The target is the protease inhibitor Inh from Sulfitobacter litoralis, or possibly one domain of it.

Target sequence: MKARVLKISLALALFAPVAAAAQSTTTTGDLSGTYHSVGMSCLKEKAGEAGGPVLIEPAGLKLAGLDCKFGGISSLARMSAVLIDASCMISGVPRTTRLFINQSPEGVTIVSRELGTFVLEKCG

Starting nanobody, numbered sequentially along the chain: QVQLAESGGGLVQPGGSLRLSCSASGGISGILLAGWYRQAPGKQRELVASIFLKFDESTNYADSVKGRFTISRDNVEKRVYLEMNNLKPEDTAVYYCNALRGLFRYWGQGTQVTVSS

Predicted starting complex, target first:
Amino acid sequence: MKARVLKISLALALFAPVAAAAQSTTTTGDLSGTYHSVGMSCLKEKAGEAGGPVLIEPAGLKLAGLDCKFGGISSLARMSAVLIDASCMISGVPRTTRLFINQSPEGVTIVSRELGTFVLEKCG
Amino acid sequence: QVQLAESGGGLVQPGGSLRLSCSASGGISGILLAGWYRQAPGKQRELVASIFLKFDESTNYADSVKGRFTISRDNVEKRVYLEMNNLKPEDTAVYYCNALRGLFRYWGQGTQVTVSS
């Protein structure tokens, strides 16, 4: 009885993070891929063009003629989401914006105060 | 879908002025970047001026038009304007309104500007 409790206590000390290790810390790597919505191409060579797919990479994204590099990245617990301070080149002019990107099995939702809200599905 | 409509083109003498206007179906709300491009016969379409309608409303101009042209927005009329002053024969072109809204870019049909004596 006491030896089982000690082993369980040691295993819980080692595995407490495992039981809570569904700590789904969403990273920008987990978000990587191509995404689209109605009327958008999924051709990867069109990524970054208007009407082409949205491309997410670990260090940046391309969206509708915007080329954004990620700066500060914060994972949001319990939301499968990240907050990103991004620097975007828009027609040759650099702009900063904060991105909220929420992941679902079907795709991503991207929110920016300046750029708008985009509900996107993974390209197949 | 956004439809862009240009107006204000025409024939003017050198040194004259014109104001181009661009309207968008559903207004200019939601447009990130608006601009004017021009295409002269036998030449490539080129950027003339652009304005952010989000962020800080900063403007950008082609070197050939700086100090003569002004791009602006009117929140009351929900339009984007190109004020063209001190027009020169080399400004003769078809002028196109362009808007980036959401994930798509839209073009107007164009308006002719002719600068000739």
């Amino acid at each position: 009885m006491k030896a089982r409790v000690l082993k369980i206590s040691l295993a819980l000390a080692l595995f407490a993070p495992v039981a809570a290790a569904a700590q789904s810390t969403t990273t920008t790597g987990d978000l990587s891929g191509t995404y689209h919505s109605v009327g958008m191409s999924c051709l990867k060579e069109k990524a970054g063009e208007a009407g082409g797919p949205v491309l997410i990479e670990p260090a940046g994204l391309k969206l509708a003629g915007l080329d954004c590099k990620f700066g500060g990245i914060s994972s949001l617990a319990r939301m499968s989401a990240v907050l990103i301070d991004a620097s975007c080149m828009i027609s040759g002019v650099p702009r900063t914006t904060r991105l909220f990107i929420n992941q679902s099995p079907e795709g991503v939702t991207i929110v920016s105060r300046e750029l708008g809200t985009f509900v996107l599905e993974k390209c197949g | 879908q956004v439809q862009l409509a240009e107006s204000g083109g025409g024939l003017v003498q050198p040194g004259g002025s014109l104001r181009l206007s661009c309207s968008a179906s559903g207004g200019i709300s939601g447009i990130l970047l608006a601009g004017w491009y021009r295409q002269a016969p036998g030449k490539q379409r080129e950027l003339v001026a652009s304005i952010f309608l989000k962020f800080d409303e900063s403007t950008n101009y082609a070197d050939s038009v700086k100090g003569r042209f002004t791009i602006s927005r009117d929140n009351v009329e929900k339009r984007v304007y190109l004020e063209m002053n001190n027009l020169k024969p080399e400004d003769t072109a078809v002028y196109y309104c362009n808007a980036l809204r959401g994930l798509f870019r839209y073009w107007g049909q164009g308006t002719q500007v002719t600068v000739s004596s």

All structures and effects described here are predictions, and none rests on a binding measurement.

The first design makes the mutation L103T in the nanobody's CDR3. L103 rests against the target's M40, V54, L63, A64 and F118, and forms a backbone-to-backbone hydrogen bond with target G51. The calculation strongly disfavors the change, and the starting sequence remains the working design. No reliable binding mode emerges for the variant. Threonine is shorter than leucine and carries a hydroxyl, so it probably cannot fill this hydrophobic patch and brings a polar group to a surface with little to offer it.

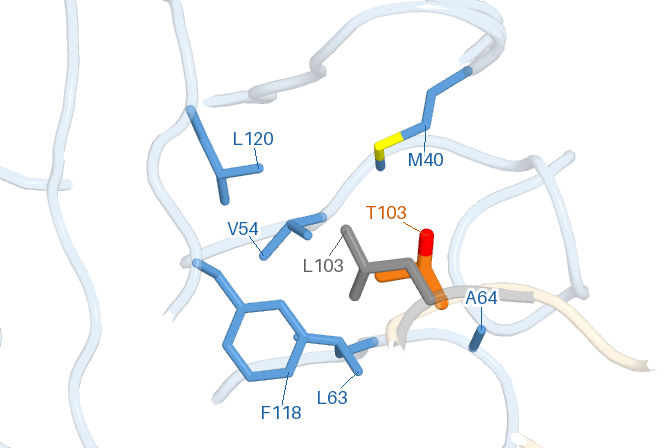
L103T beside target M40, V54, L63, A64, F118 and L120, with the old side chain in gray, the new one in orange and target residues in blue. Throughout, dashed lines are the polar contacts of just the one model drawn; the description keeps to bonds found in a majority of the models.

The next design combines F52L and S58G in CDR2 with R105E in CDR3. F52 lies against target I90 and R95, S58 hydrogen-bonds to R95, and R105 only grazes target A50. The combination is predicted to improve binding and becomes the working design. L52 keeps the contact with R95, G58 hardly reaches it, and E105 settles against A50. Elsewhere, the binder's D56 trades its salt bridge with R95 for a hydrogen bond involving backbone, while its F55 gains target T96 and its L100 gains target A64. Smaller side chains at 52 and 58 may let CDR2 seat differently, but no single mutation can be credited.

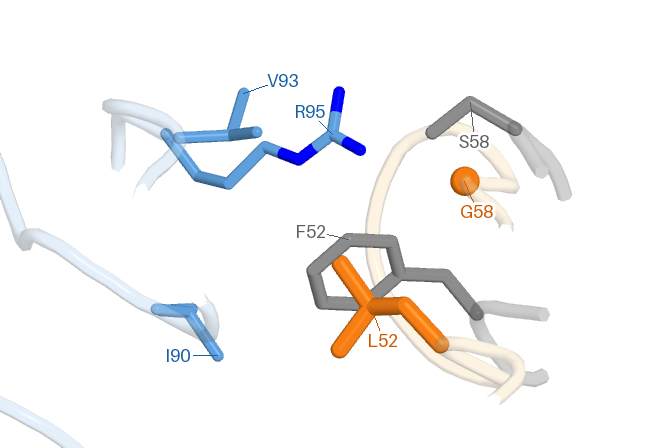
F52L and S58G, with target I90, V93 and R95.

F55W in CDR2 is then tried with L100I and G102P in CDR3. F55 spreads across target I90, R95, T96, T97, E114 and L115, L100 touches A64, and G102 brushes F118. This design ranks far worse and is dropped. It does make new contacts: W55 hydrogen-bonds to the backbone of T96, P102 meets L115 and F118, and the binder's L32 and L33 reach target I90 and S91, respectively. However, W55 loses T97, I100 only skims A64 and G65, D56 loses its bond to R95, and L103 leaves V54 and L63. The larger ring or the rigid proline may shift the loops, gaining peripheral contacts at the expense of more valuable ones.

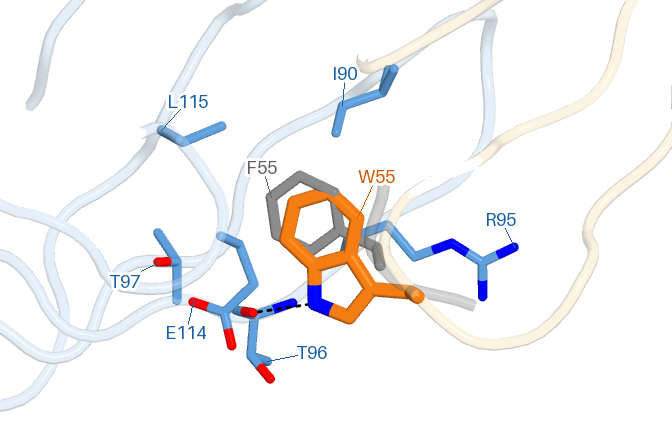
F55W, with target I90, R95, T96, T97, E114 and L115.

E105D shortens the binder's glutamate that lies against target A50. The mutation is predicted to be neutral, and the working design keeps E105. Aspartate makes the same contact and has the same charge, which suggests that the length of an acidic side chain matters little here.

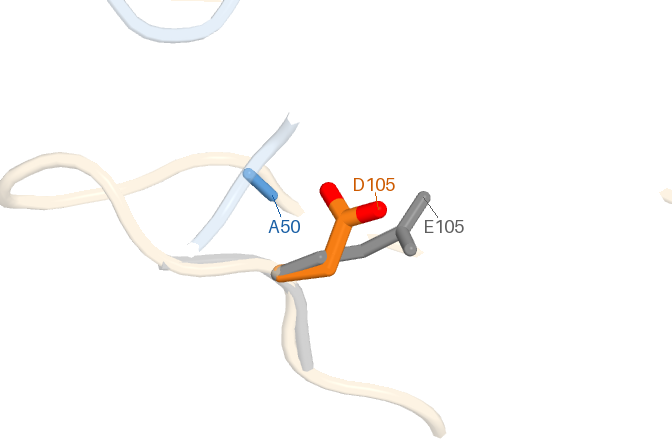
E105D, with target A50.

Another design rewrites a stretch of CDR3 with L103D, F104I and E105L. L103 occupies the hydrophobic patch around target M40 and F118, F104 lies over G39, M40 and G51, and E105 touches A50. These mutations are predicted to impair binding severely and are not kept. The model cannot place the nanobody with confidence. Burying an aspartate among nonpolar residues is a likely cost, consistent with the result for threonine at 103, although the other two mutations may contribute.

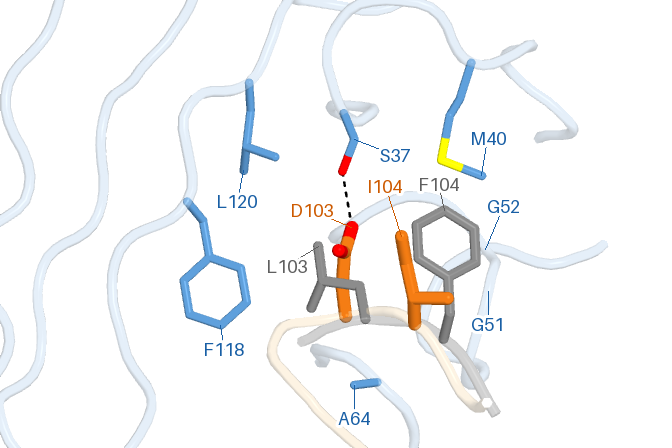
L103D and F104I, with target S37, M40, G51, G52, A64, F118 and L120.

L52R, G58L and E105N come next. In the working design, L52 leans on target R95, G58 is at the edge of contact with that same arginine, and E105 sits against A50. The trio ranks much worse, leaving the working design unchanged. With no dependable complex to inspect, the explanation is tentative. R52 would put a positive charge beside R95, and L58 would restore bulk where glycine leaves room.

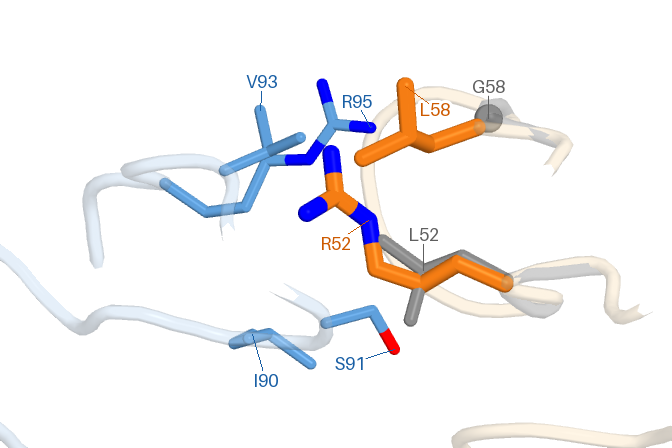
L52R and G58L, superimposed on the working design's pose, with target I90, S91, V93 and R95.

E105R replaces the glutamate touching target A50 with the arginine of the starting sequence. The calculation favors it, so the working design now carries only F52L and S58G. R105 makes just a glancing contact with A50, while the binder's L100 and L103 loosen from target A64 and its F104 loses G39. These contacts do not explain the gain. Since glutamate and aspartate behave alike, charge may matter more here than packing. The result also implies that the earlier improvement came from the CDR2 changes, despite R105E.

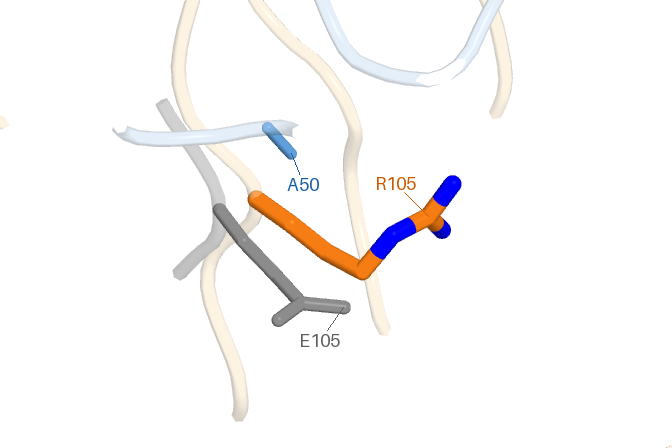
E105R, with target A50.

F104Y adds a hydroxyl to the CDR3 ring that covers target M40 and G51. The ranking is about the same, and F104 stays. Tyrosine retains G51 but no longer packs against M40. This position seems to accept either aromatic ring, with no apparent benefit from the hydroxyl.

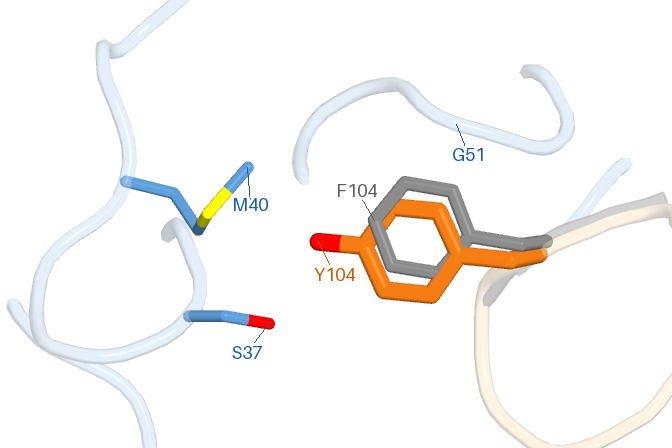
F104Y, with target S37, M40 and G51.

L100E puts an acid in place of a CDR3 leucine that now only brushes target A50 and A64. It is predicted to be strongly deleterious and is discarded. E100 keeps a faint contact with A64, and the other contacts are essentially unchanged, so they do not account for an effect this large. The leucine may support the shape of CDR3, or a negative charge may be costly near this nonpolar surface. A residue can matter even when it scarcely touches the target.

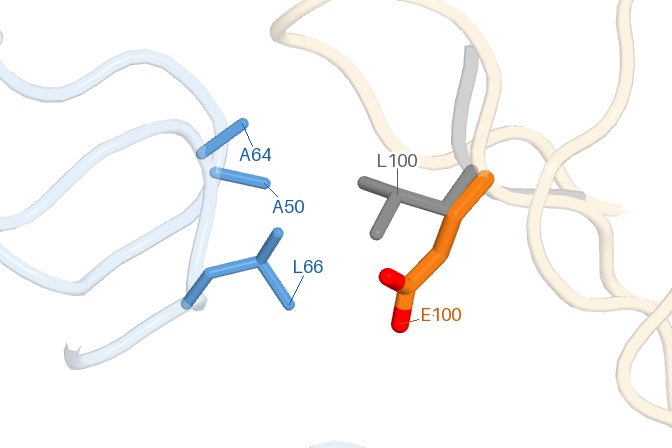
L100E, with target A50, A64 and L66.

With F55L, a leucine replaces the CDR2 ring that spans target I90, R95, T96, T97, E114 and L115. The design ranks far below the working design, which retains F55. L55 still reaches R95 and E114 but loses I90, T96, T97 and L115. Being hydrophobic is apparently not enough here: the broad, flat ring probably bridges a surface that leucine can only partly cover.

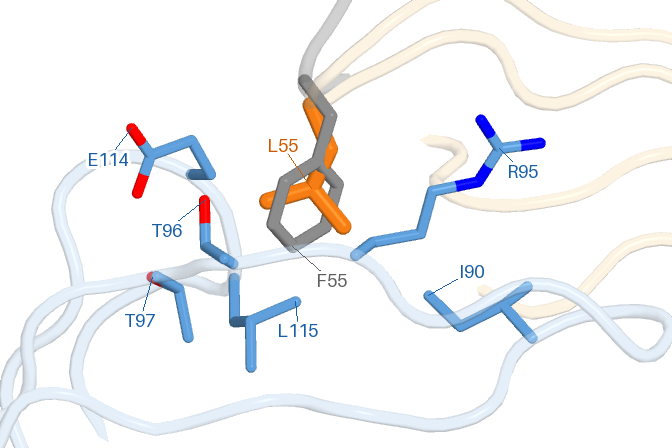
F55L, with target I90, R95, T96, T97, E114 and L115.

The following design joins L52F, a return to the starting residue, with L100Y and G102N. L52 currently contacts target I90 and R95, while L100 lightly touches A50 and A64, and G102 lightly touches A64 and F118. The set is heavily disfavored by the calculation and is not adopted. Its position on the target is uncertain. F52 was compatible with a modelled complex in the starting design, so suspicion falls more on CDR3, where tyrosine and asparagine may crowd the loop next to L103. Their effects cannot be separated.

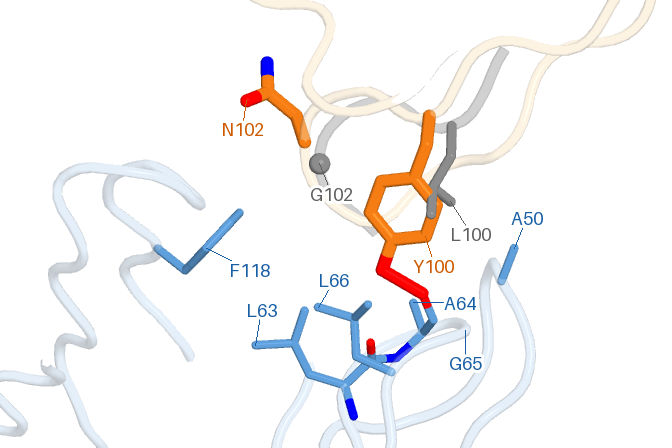
L100Y and G102N, with target A50, L63, A64, G65, L66 and F118.

L32R, F55R and L100M alter all three CDRs at once. L32 in CDR1 rests on target L115, F55 covers the surface from I90 and R95 across to L115, and L100 is marginally in contact with A50 and A64. Predicted binding is much poorer, and the working design stands. No convincing complex is obtained. The arginines would replace both of the hydrophobic side chains that meet L115, and R55 would sit near the like-charged R95. Either is a plausible cost, while the effect of M100 is unknown.

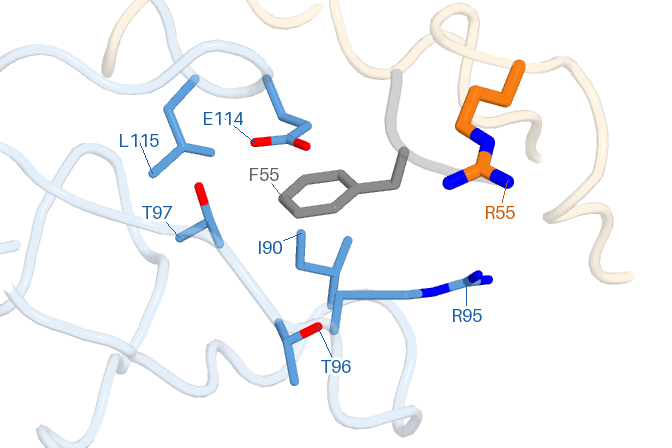
F55R, superimposed on the working design's pose, with target I90, R95, T96, T97, E114 and L115.

Next, L33Q in CDR1 accompanies G102V and L103Q. L33 just reaches target S91, G102 skims A64 and F118, and L103 nestles against M40, V54, L63 and F118, with its backbone bonded to G51. The calculation disfavors this design by a wide margin, and it is set aside. The model finds no well-defined way to dock it. Glutamine is long enough to stand in for leucine, but its polar amide probably suits the patch poorly, in line with threonine and aspartate at 103. V102 may also strain a loop built around glycine, and Q33 cannot be judged separately.

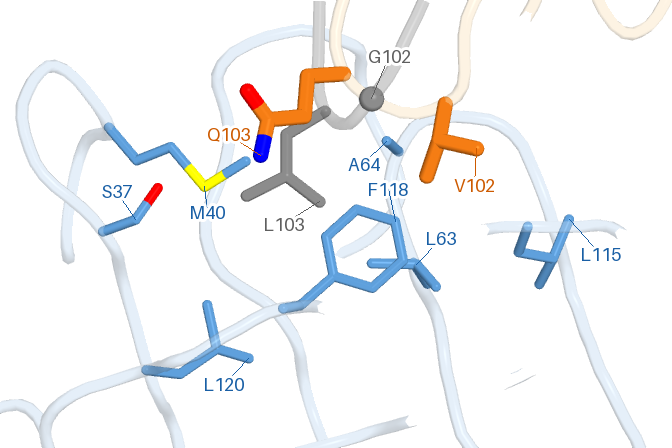
L103Q and G102V, with target S37, M40, L63, A64, L115, F118 and L120.

Two charge-preserving mutations in CDR2, K54R and D56E, are combined with G102F. K54 lies along target E114, D56 has a hydrogen bond to R95 involving backbone, and G102 lies loosely by A64 and F118. The design ranks worse and is not carried forward. R54 stays against E114 and hydrogen-bonds to the backbones of R113 and E114, and F102 meets F118. The binder's E57 and N60 gain hydrogen bonds to target R95 and S91, respectively, and its L33 closes on S91. However, E56 holds no lasting contact, and F55 slips off T96 and T97. The new bonds may not repay that poorer seating, though which mutation causes it is unresolved.

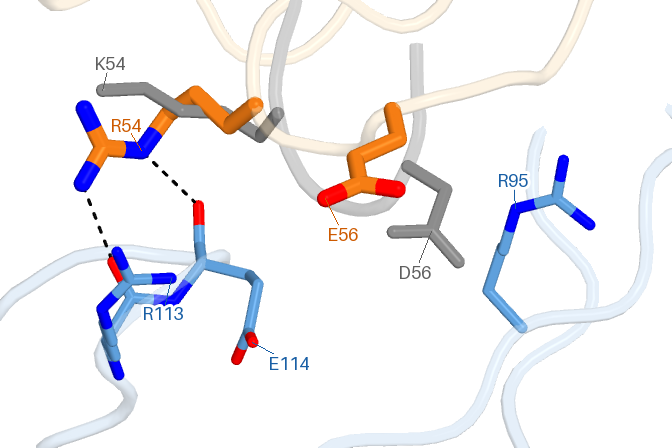
K54R and D56E, with target R95, R113 and E114.

F55E exchanges the ring lying across target I90, R95, T96, T97, E114 and L115 for a carboxylate. It is predicted to impair binding greatly, so F55 is kept. The variant has no credible modelled complex. Although glutamate could in principle pair with R95, it would also lie near E114 and give up the ring's broad packing. As with leucine, lost coverage is a likely reason.

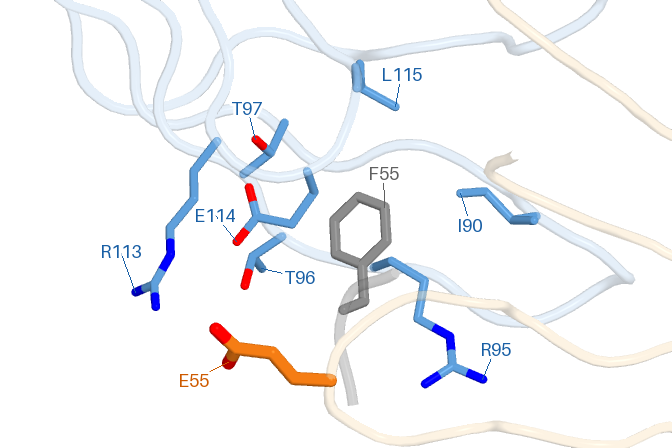
F55E, superimposed on the working design's pose, with target I90, R95, T96, T97, R113, E114 and L115.

The best design overall carries F52L and S58G. It ranks far better than the starting nanobody, and its interface is predicted with moderate confidence.

Final sequence: QVQLAESGGGLVQPGGSLRLSCSASGGISGILLAGWYRQAPGKQRELVASILLKFDEGTNYADSVKGRFTISRDNVEKRVYLEMNNLKPEDTAVYYCNALRGLFRYWGQGTQVTVSS

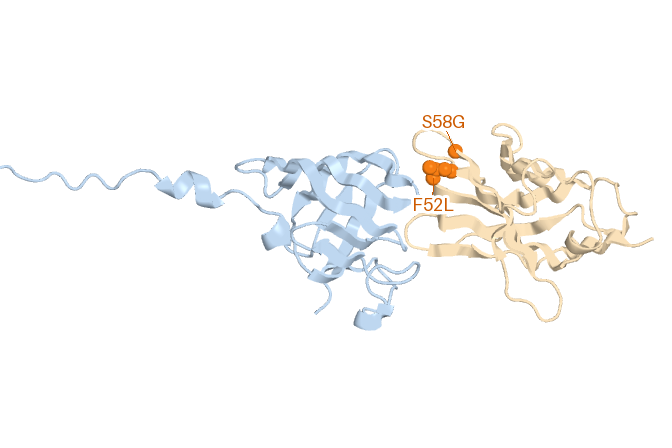
The whole final complex, with the target in pale blue, the binder in pale orange and the side chains that differ from the start as orange spheres.

The predictions favor a binder that holds two largely nonpolar areas of this target. On one, the binder's F55 spans target I90, R95, T96, T97, E114 and L115, supported by L32 on L115, L52 on I90 and R95, K54 on E114, and a hydrogen bond from D56 to R95. Phenylalanine is the preferred residue at 55, since leucine and glutamate each rank far worse, as do the combinations containing tryptophan or arginine. Nearby, the smaller L52 and G58 are favored as a pair.

On the other area, the binder's L103 packs against target M40, V54, L63 and F118 and bonds to the backbone of G51. The calculation favors keeping this leucine, with phenylalanine or tyrosine at 104 and arginine in preference to an acid at 105. It also supports keeping L100 and, less certainly, G102, which was only ever changed in combination. The changes to avoid are polar or charged side chains at 55 and 103, glutamate at 100, and new peripheral contacts that come at the cost of unseating F55 or L103.